Q: The target is a bacterial endonuclease: MFHVYILESLKDKSQYVGFTQNLDLRLNYHNNKKVKSTKSKTPWKIIYTEKFDTRIEARSKEKYLKSATGRKFRKNLFRNSGD

The starting binder is a nanobody: QVQLVESGGGLVQAGGSLRLSCAASGRTDSLHHRAWFRRAPGKEREFVAAINLTQGYTYYTDSVKGRFTISRDHAKNTVSLQMNSLRPEDTAVYYCAASNTVSRREEGVNSWGQGTRVTVSA

In silico complex, binder last:
Amino acid sequence: MFHVYILESLKDKSQYVGFTQNLDLRLNYHNNKKVKSTKSKTPWKIIYTEKFDTRIEARSKEKYLKSATGRKFRKNLFRNSGD
Amino acid sequence: QVQLVESGGGLVQAGGSLRLSCAASGRTDSLHHRAWFRRAPGKEREFVAAINLTQGYTYYTDSVKGRFTISRDHAKNTVSLQMNSLRPEDTAVYYCAASNTVSRREEGVNSWGQGTRVTVSA
Repeated sequence: MFHVYILESLKDKSQYVGFTQNLDLRLNYHNNKKVKSTKSKTPWKIIYTEKFDTRIEARSKEKYLKSATGRKFRKNLFRNSGD
Repeated sequence: QVQLVESGGGLVQAGGSLRLSCAASGRTDSLHHRAWFRRAPGKEREFVAAINLTQGYTYYTDSVKGRFTISRDHAKNTVSLQMNSLRPEDTAVYYCAASNTVSRREEGVNSWGQGTRVTVSA
């Protein structure tokens, strides 16, 4: 079981895309400043999750969300979500 | 998939309170957001409140802030909407929703409940 997720920084609204087998544990790593790429912008909240049965599917979605096309998708997603 | 069942609707006088509940079953860990939407007679379904199940962050439409409280109960796989200081304009069918993300638009919802009717009399 694999989770693709998007975090939003409460500090500056920047976003981080990742995937993990254990969402709760990984979120704690981010918010306890144990992940180099995200520690400077803690705390983080989950704003998107998607579950996949296989690692290959999850990696494919993660790569898409990190691409230029995926960044446009994320911008549109949050424009429609409000706040 | 996720199945959602609302309960707690009814008739209440203005100024009164009502508590709605939404029980989730099935693949409940596949969708990490819950929300309440409502549809007043003759109107489109509108966002009321949402909660991030993982961390408990809450979101409200302006007209209900300070009056409504969304909450979660992990042990029972339920989400509740406590509605205080009810007004006649809160009269609507209230729908529980589950989604991948916080969505203030019905198009962003992955699963809907059947709805529960709330009537607020003057």

Where do they meet?

A: The site centres on the target's W44 to K51 strand, with nearby helices and the C-terminal tail. The binder's CDR1 and CDR2 lie along the strand, while CDR3 spans target Y48, T49, L77 and the tail. Numbering is sequential along each chain, not by an antibody scheme. However plausible, all structures and binding effects here are computed, not measured.

Q: Does N100T/R104S, in CDR3, render the binder less effective?

A: Yes, it is predicted to be less effective. Binder N100 originally rests against target Y48 and T49 and pairs backbones with T49, while binder R104 touches target S81 and forms a salt bridge with D83. The variant cannot be placed reliably, so contacts cannot show which mutation is responsible. Neither is kept.

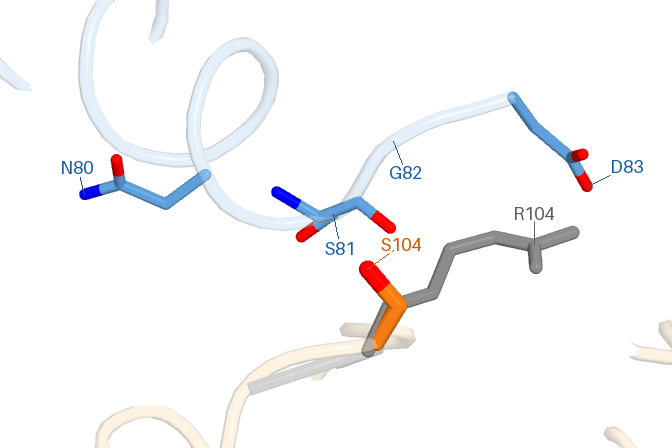
R104S overlaid on the earlier pose near target N80 to D83, with the old side chain gray, the new one orange and target residues blue. Throughout, dashed lines are the polar contacts of just the one model drawn; a bond that most other predictions lack is treated as absent in the text.

Q: Consider H33F, in CDR1. Does it raise, lower or preserve binding?

A: It raises predicted binding and becomes the running best. Histidine touches only target I47, whereas phenylalanine lies against I46, I47 and Y48. A larger, nonpolar ring probably suits this hydrophobic stretch better.

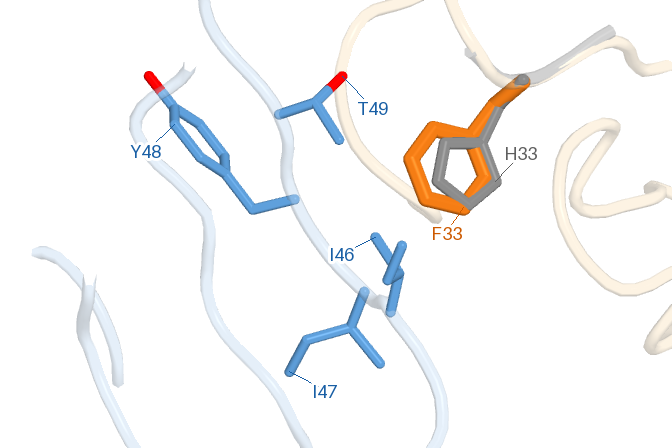
H33F beside target I46, I47, Y48 and T49.

Q: True or false: R104S alone makes the binder weaker.

A: False; predicted binding barely shifts, and arginine stays. In the running best it hydrogen-bonds to the backbone of target N80 and S81 and pairs with D83. Serine only grazes the tail, though new hydrogen bonds from binder S30 and S103 may compensate. This points to N100T as the earlier problem, although that variant lacks F33.

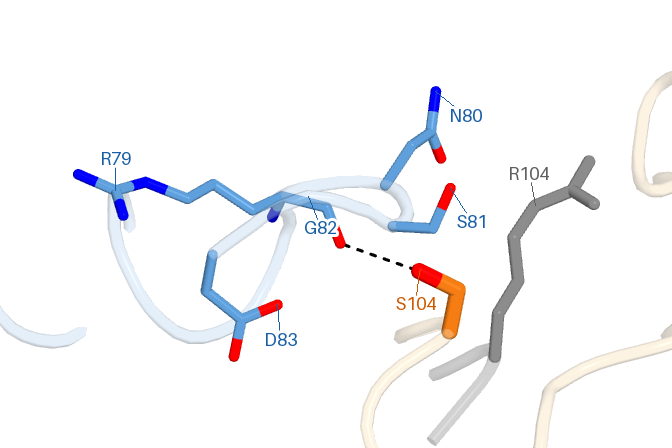
R104S beside the target's tail, R79 to D83.

Q: Does G108H, in CDR3, strengthen or weaken the complex?

A: It strengthens the modelled complex and is carried forward. Glycine has no lasting contact, while histidine reaches target L77. Binder S103 also settles against that leucine and bonds to its backbone, so better coverage of this helix may explain the gain.

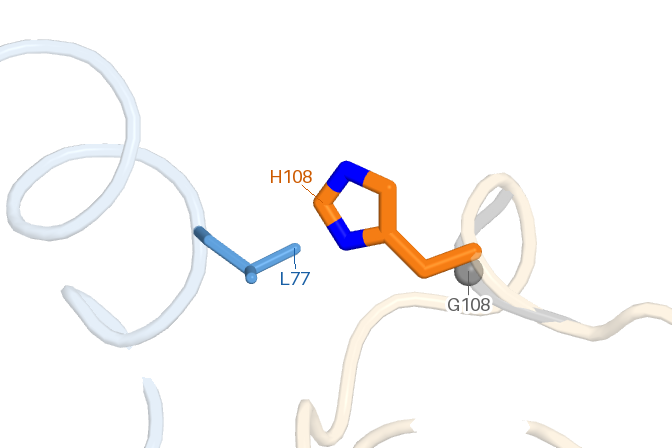
G108H beside target L77.

Q: Which direction does binding move with Q55L, in CDR2?

A: Sharply downward, by prediction. Glutamine lies against target L27 and K45 and hydrogen-bonds to the backbone of W44 and I46. Leucine's side chain cannot make such bonds, a likely cause, though the variant has no dependable pose to inspect.

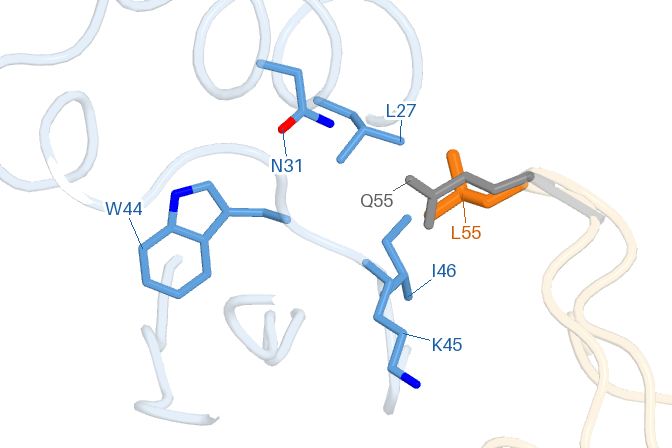
Q55L overlaid on the earlier pose near target L27, N31, W44, K45 and I46.

Q: Would the Y57R variant, in CDR2, bind weaker than the running best, or stronger?

A: Much weaker, the prediction says. Tyrosine covers target L10 and K45. Arginine loses L10 and brings a positive charge close to the lysine, and binder Y59 loses its hold on that lysine too. Both lost packing and repulsion may contribute.

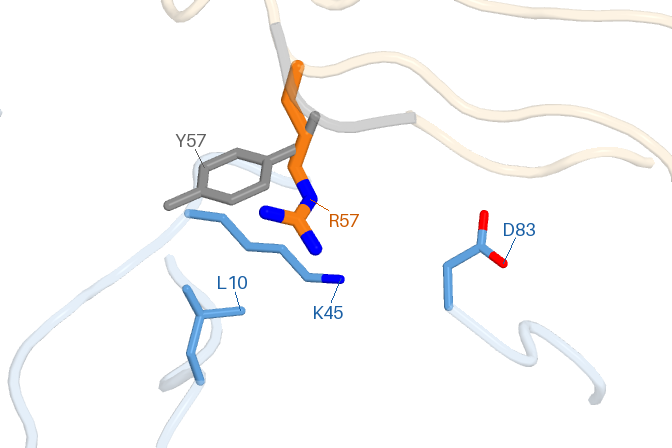
Y57R with target L10, K45 and D83.

Q: Does T101A/R105Q, in CDR3, make the binder less effective?

A: No, it is predicted to be more effective, and both mutations are kept. Alanine gives up threonine's hydrogen bond to the target's I47 backbone but adds F78 to its contacts with Y48 and L77. Binder R105 bonds to target N76 but sits near the positive R79; glutamine instead rests on R79 and bonds to its backbone. Relief of repulsion is plausible, but this variant cannot separate the two mutations.

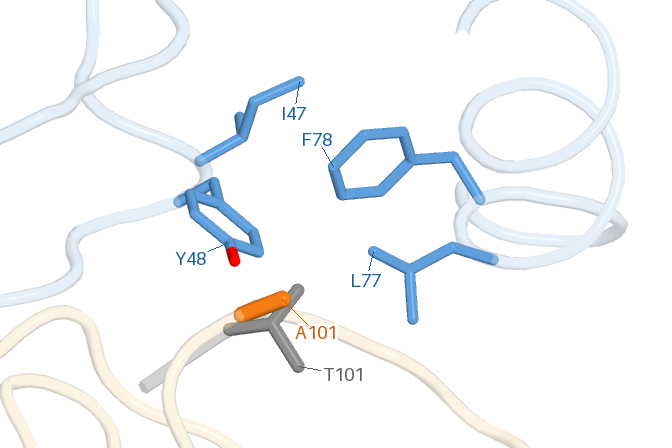
T101A among target I47, Y48, L77 and F78.

Q: Consider N100K. Does it raise, lower or preserve binding?

A: It preserves predicted binding, so asparagine stays. Lysine retains the backbone pairing with target T49 and gains a salt bridge to E50, but loses the Y48 contact and another hydrogen bond to T49. The trade appears even.

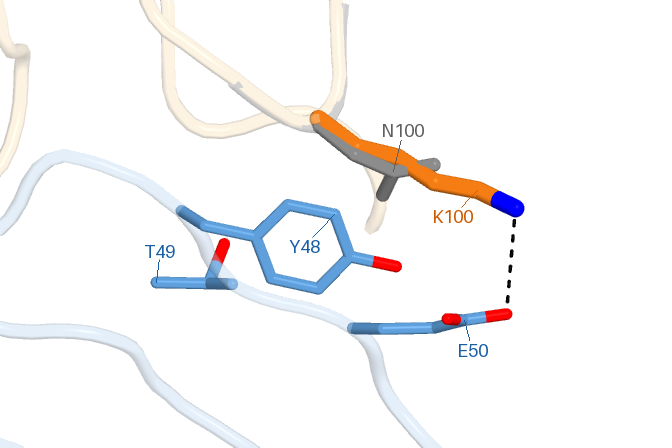
N100K beside target Y48, T49 and E50.

Q: True or false: A101M makes the binder weaker.

A: True, it is computed to be weaker. Methionine still touches target Y48 and L77 but reaches F73 in place of F78. Binder F33 and N100 both lose target Y48, suggesting that the longer side chain displaces its neighbours.

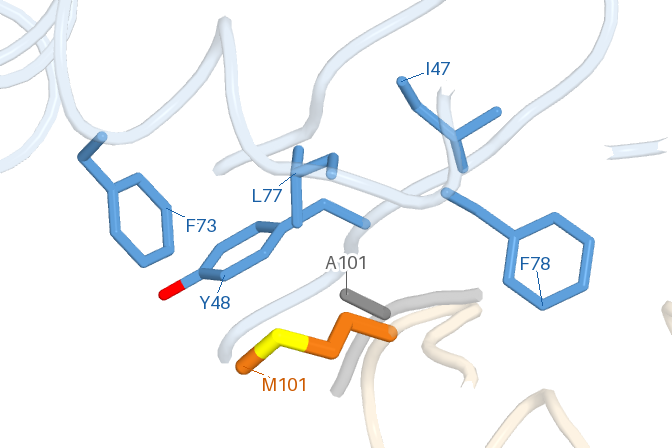
A101M among target I47, Y48, F73, L77 and F78.

Q: Does Y57D strengthen or weaken the complex?

A: It greatly weakens the modelled complex. Aspartate still touches target K45 but misses L10, and binder Y59 loses its hydrogen bond to the lysine. With either charge faring badly here, the missing aromatic ring is the likely common cause.

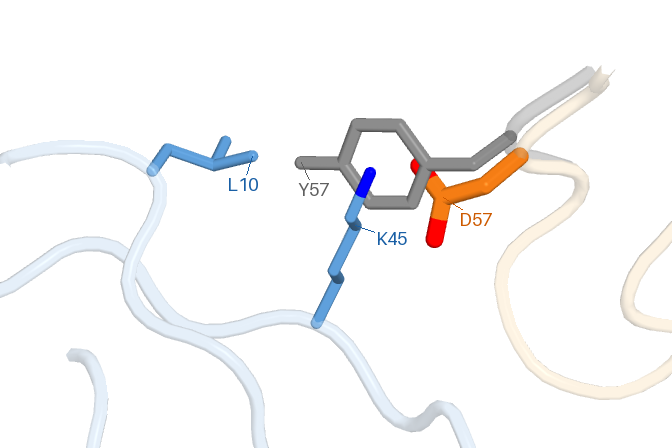
Y57D beside target L10 and K45.

Q: Which way does binding move with A101T?

A: Nowhere; the prediction stays about flat, and alanine remains. Threonine recovers its bond to the target's I47 backbone and gives up F78. Since this reversal costs so little, R105Q probably supplies most of the gain from T101A/R105Q.

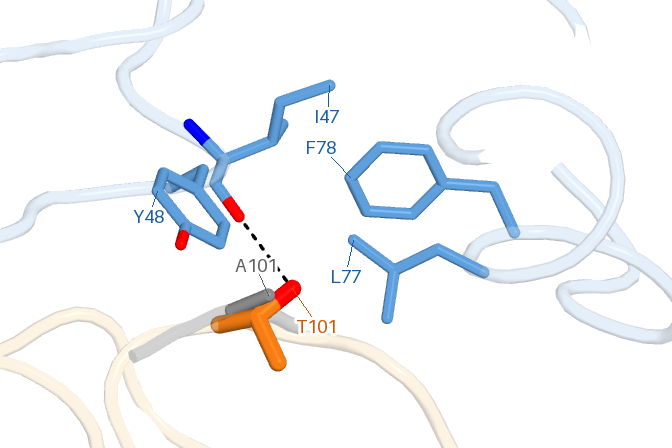
A101T among target I47, Y48, L77 and F78.

Q: Would the A101G variant bind weaker than the running best, or stronger?

A: Weaker is the expectation. Without alanine's methyl group, packing against target Y48, L77 and F78 dwindles to a light brush with I47, Y48 and L77. Binder S103 and R104 also lose hydrogen bonds, perhaps because glycine loosens the loop.

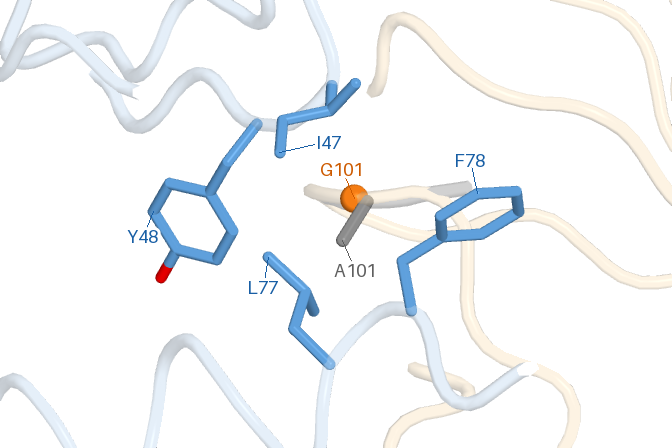
A101G among target I47, Y48, L77 and F78.

Q: Does N100H/Q105T render the binder less effective?

A: Yes, according to the prediction. Histidine keeps asparagine's contacts with target Y48 and T49 and adds E50, whereas threonine loses glutamine's hold on target R79. That casts suspicion on Q105T, though neither mutation is isolated, and binder Y59, A101 and V102 lose some packing too.

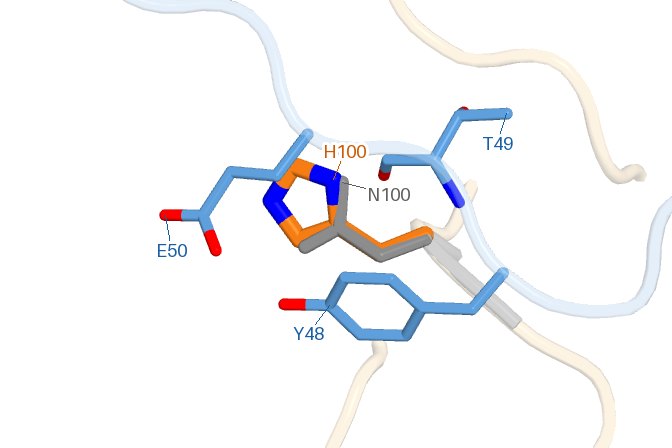
N100H beside target Y48, T49 and E50.

Q: Consider Q105D. Does binding rise, fall or hold?

A: Predicted binding falls. Aspartate might seem a natural partner for target R79, yet it makes no stable contact. It is shorter than glutamine and, like threonine, may lack the reach to lie against that arginine and bond to its backbone.

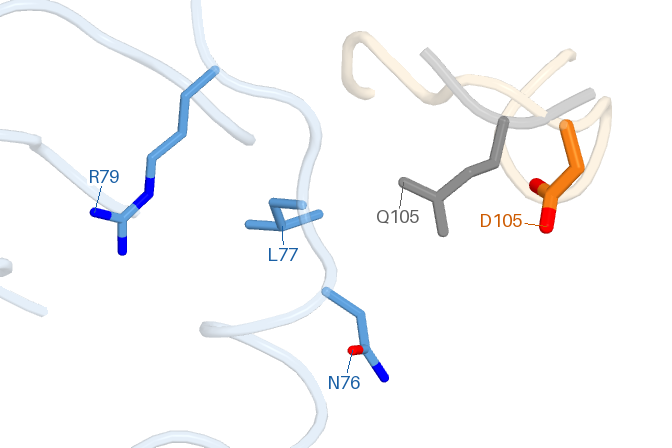
Q105D with target N76, L77 and R79.

Q: True or false: A101Q weakens binding.

A: True, and the predicted loss is large. Glutamine keeps target Y48 and L77 but loses F78, and binder F33 and N100 again come away from target Y48. It probably crowds the site as methionine does, with the added cost of a polar amide in hydrophobic surroundings.

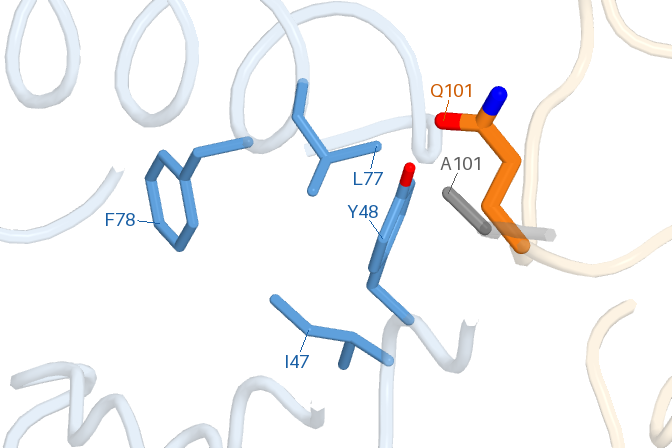
A101Q among target I47, Y48, L77 and F78.

Q: Does N100Y strengthen or weaken the complex?

A: It weakens the modelled complex. Tyrosine keeps the backbone pairing with target T49 and touches E50, but drops asparagine's Y48 contact and additional bond to T49. Lysine has the same losses, but tyrosine offers no salt bridge to E50 in return, which may explain the difference.

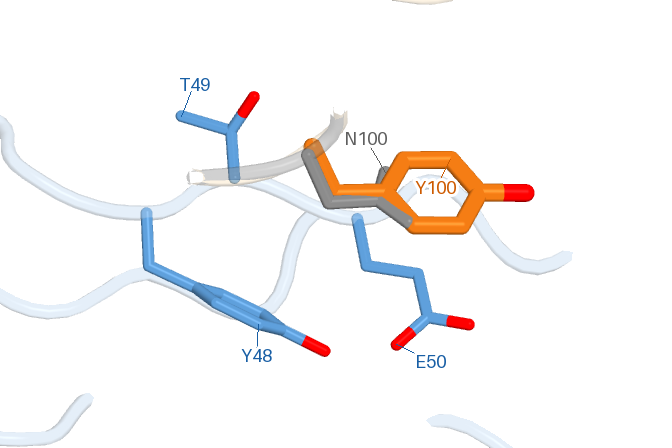
N100Y beside target Y48, T49 and E50.

Q: Which direction does binding move with T54L, in CDR2?

A: Upward in the prediction, making this the running best. Both side chains touch target I46, and binder H32 gains a hydrogen bond to target T49. Leucine may bury more nonpolar surface, though the contacts alone do not settle the reason.

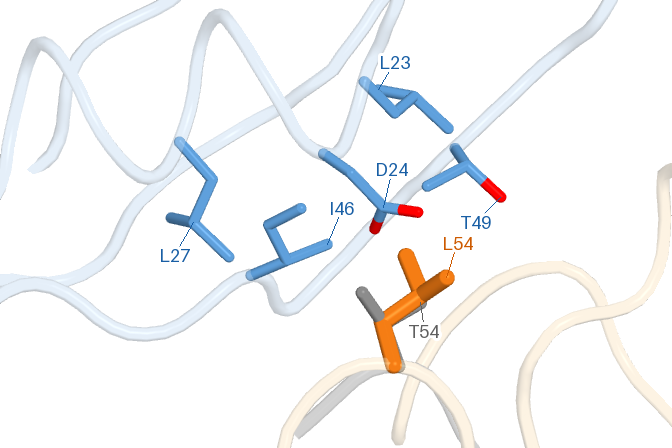
T54L with target L23, D24, L27, I46 and T49.

Q: Would the Y57F variant bind weaker than the running best, or stronger?

A: Probably neither; they are predicted to be roughly equal, and tyrosine stays. Phenylalanine covers target L10 and K45 just as tyrosine does, suggesting that the ring matters and the hydroxyl is dispensable.

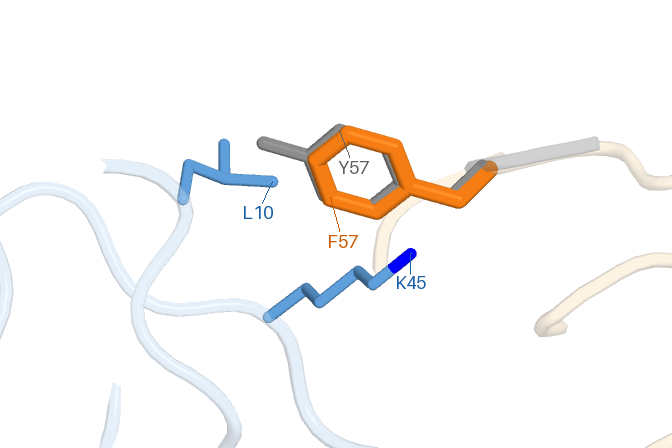
Y57F beside target L10 and K45.

Q: Does F33L make the binder less effective?

A: Yes, predicted binding drops, so phenylalanine is retained. Its ring spans target I46, I47 and Y48, whereas leucine finds no persistent contact. Hydrophobicity alone seems insufficient without the ring's size and shape.

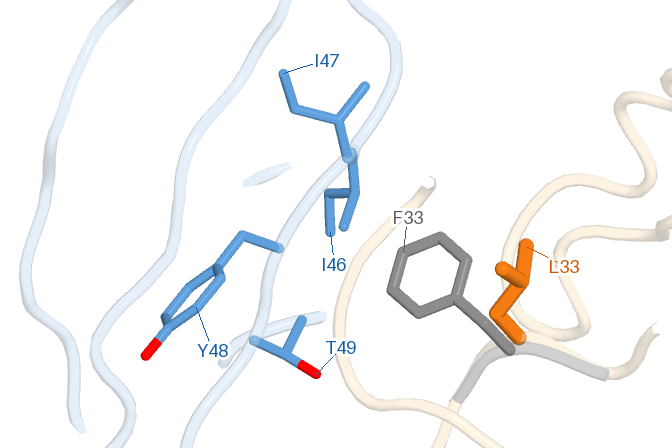
F33L with target I46, I47, Y48 and T49.

Q: Which design ranks best overall?

A: The H33F/T54L/T101A/R105Q/G108H variant, which is predicted to bind far better than the start and has a confidently modelled interface.

Its sequence is: QVQLVESGGGLVQAGGSLRLSCAASGRTDSLHFRAWFRRAPGKEREFVAAINLLQGYTYYTDSVKGRFTISRDHAKNTVSLQMNSLRPEDTAVYYCAASNAVSRQEEHVNSWGQGTRVTVSA

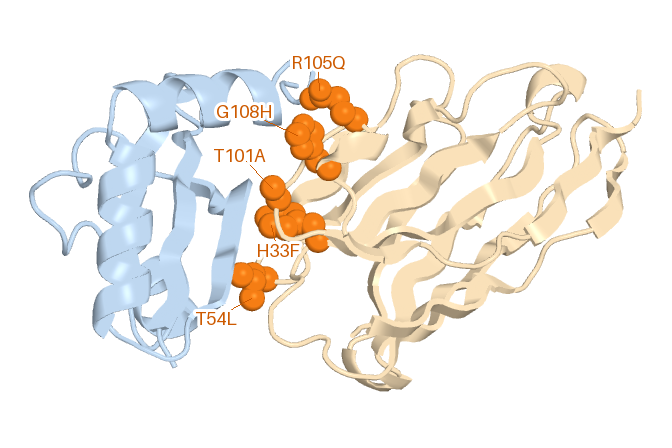
The whole final complex, with the target pale blue, the binder pale orange and side chains that differ from the start as orange spheres.

Q: What does this target want from a binder?

A: Along the target's strand, the predictions favor backbone hydrogen bonds surrounded by nonpolar packing. Binder N52, Q55, N100 and V102 supply those bonds. The preferred packing comes from phenylalanine at binder position 33, leucine at 54 and an aromatic ring at 57.

Around target Y48 and L77, they favor a small side chain, alanine or threonine, at binder position 101, and histidine over glycine at 108. Beside target R79, neutral glutamine does best at binder position 105. Salt bridges appear less decisive: the binder tolerates serine at 104, and lysine at 100 brings no clear gain.

On the binder, the predictions argue against leucine at 33 or 55, a charged residue replacing the ring at 57, tyrosine and possibly threonine at 100, glycine or a long side chain at 101, and aspartate and probably arginine or threonine at 105.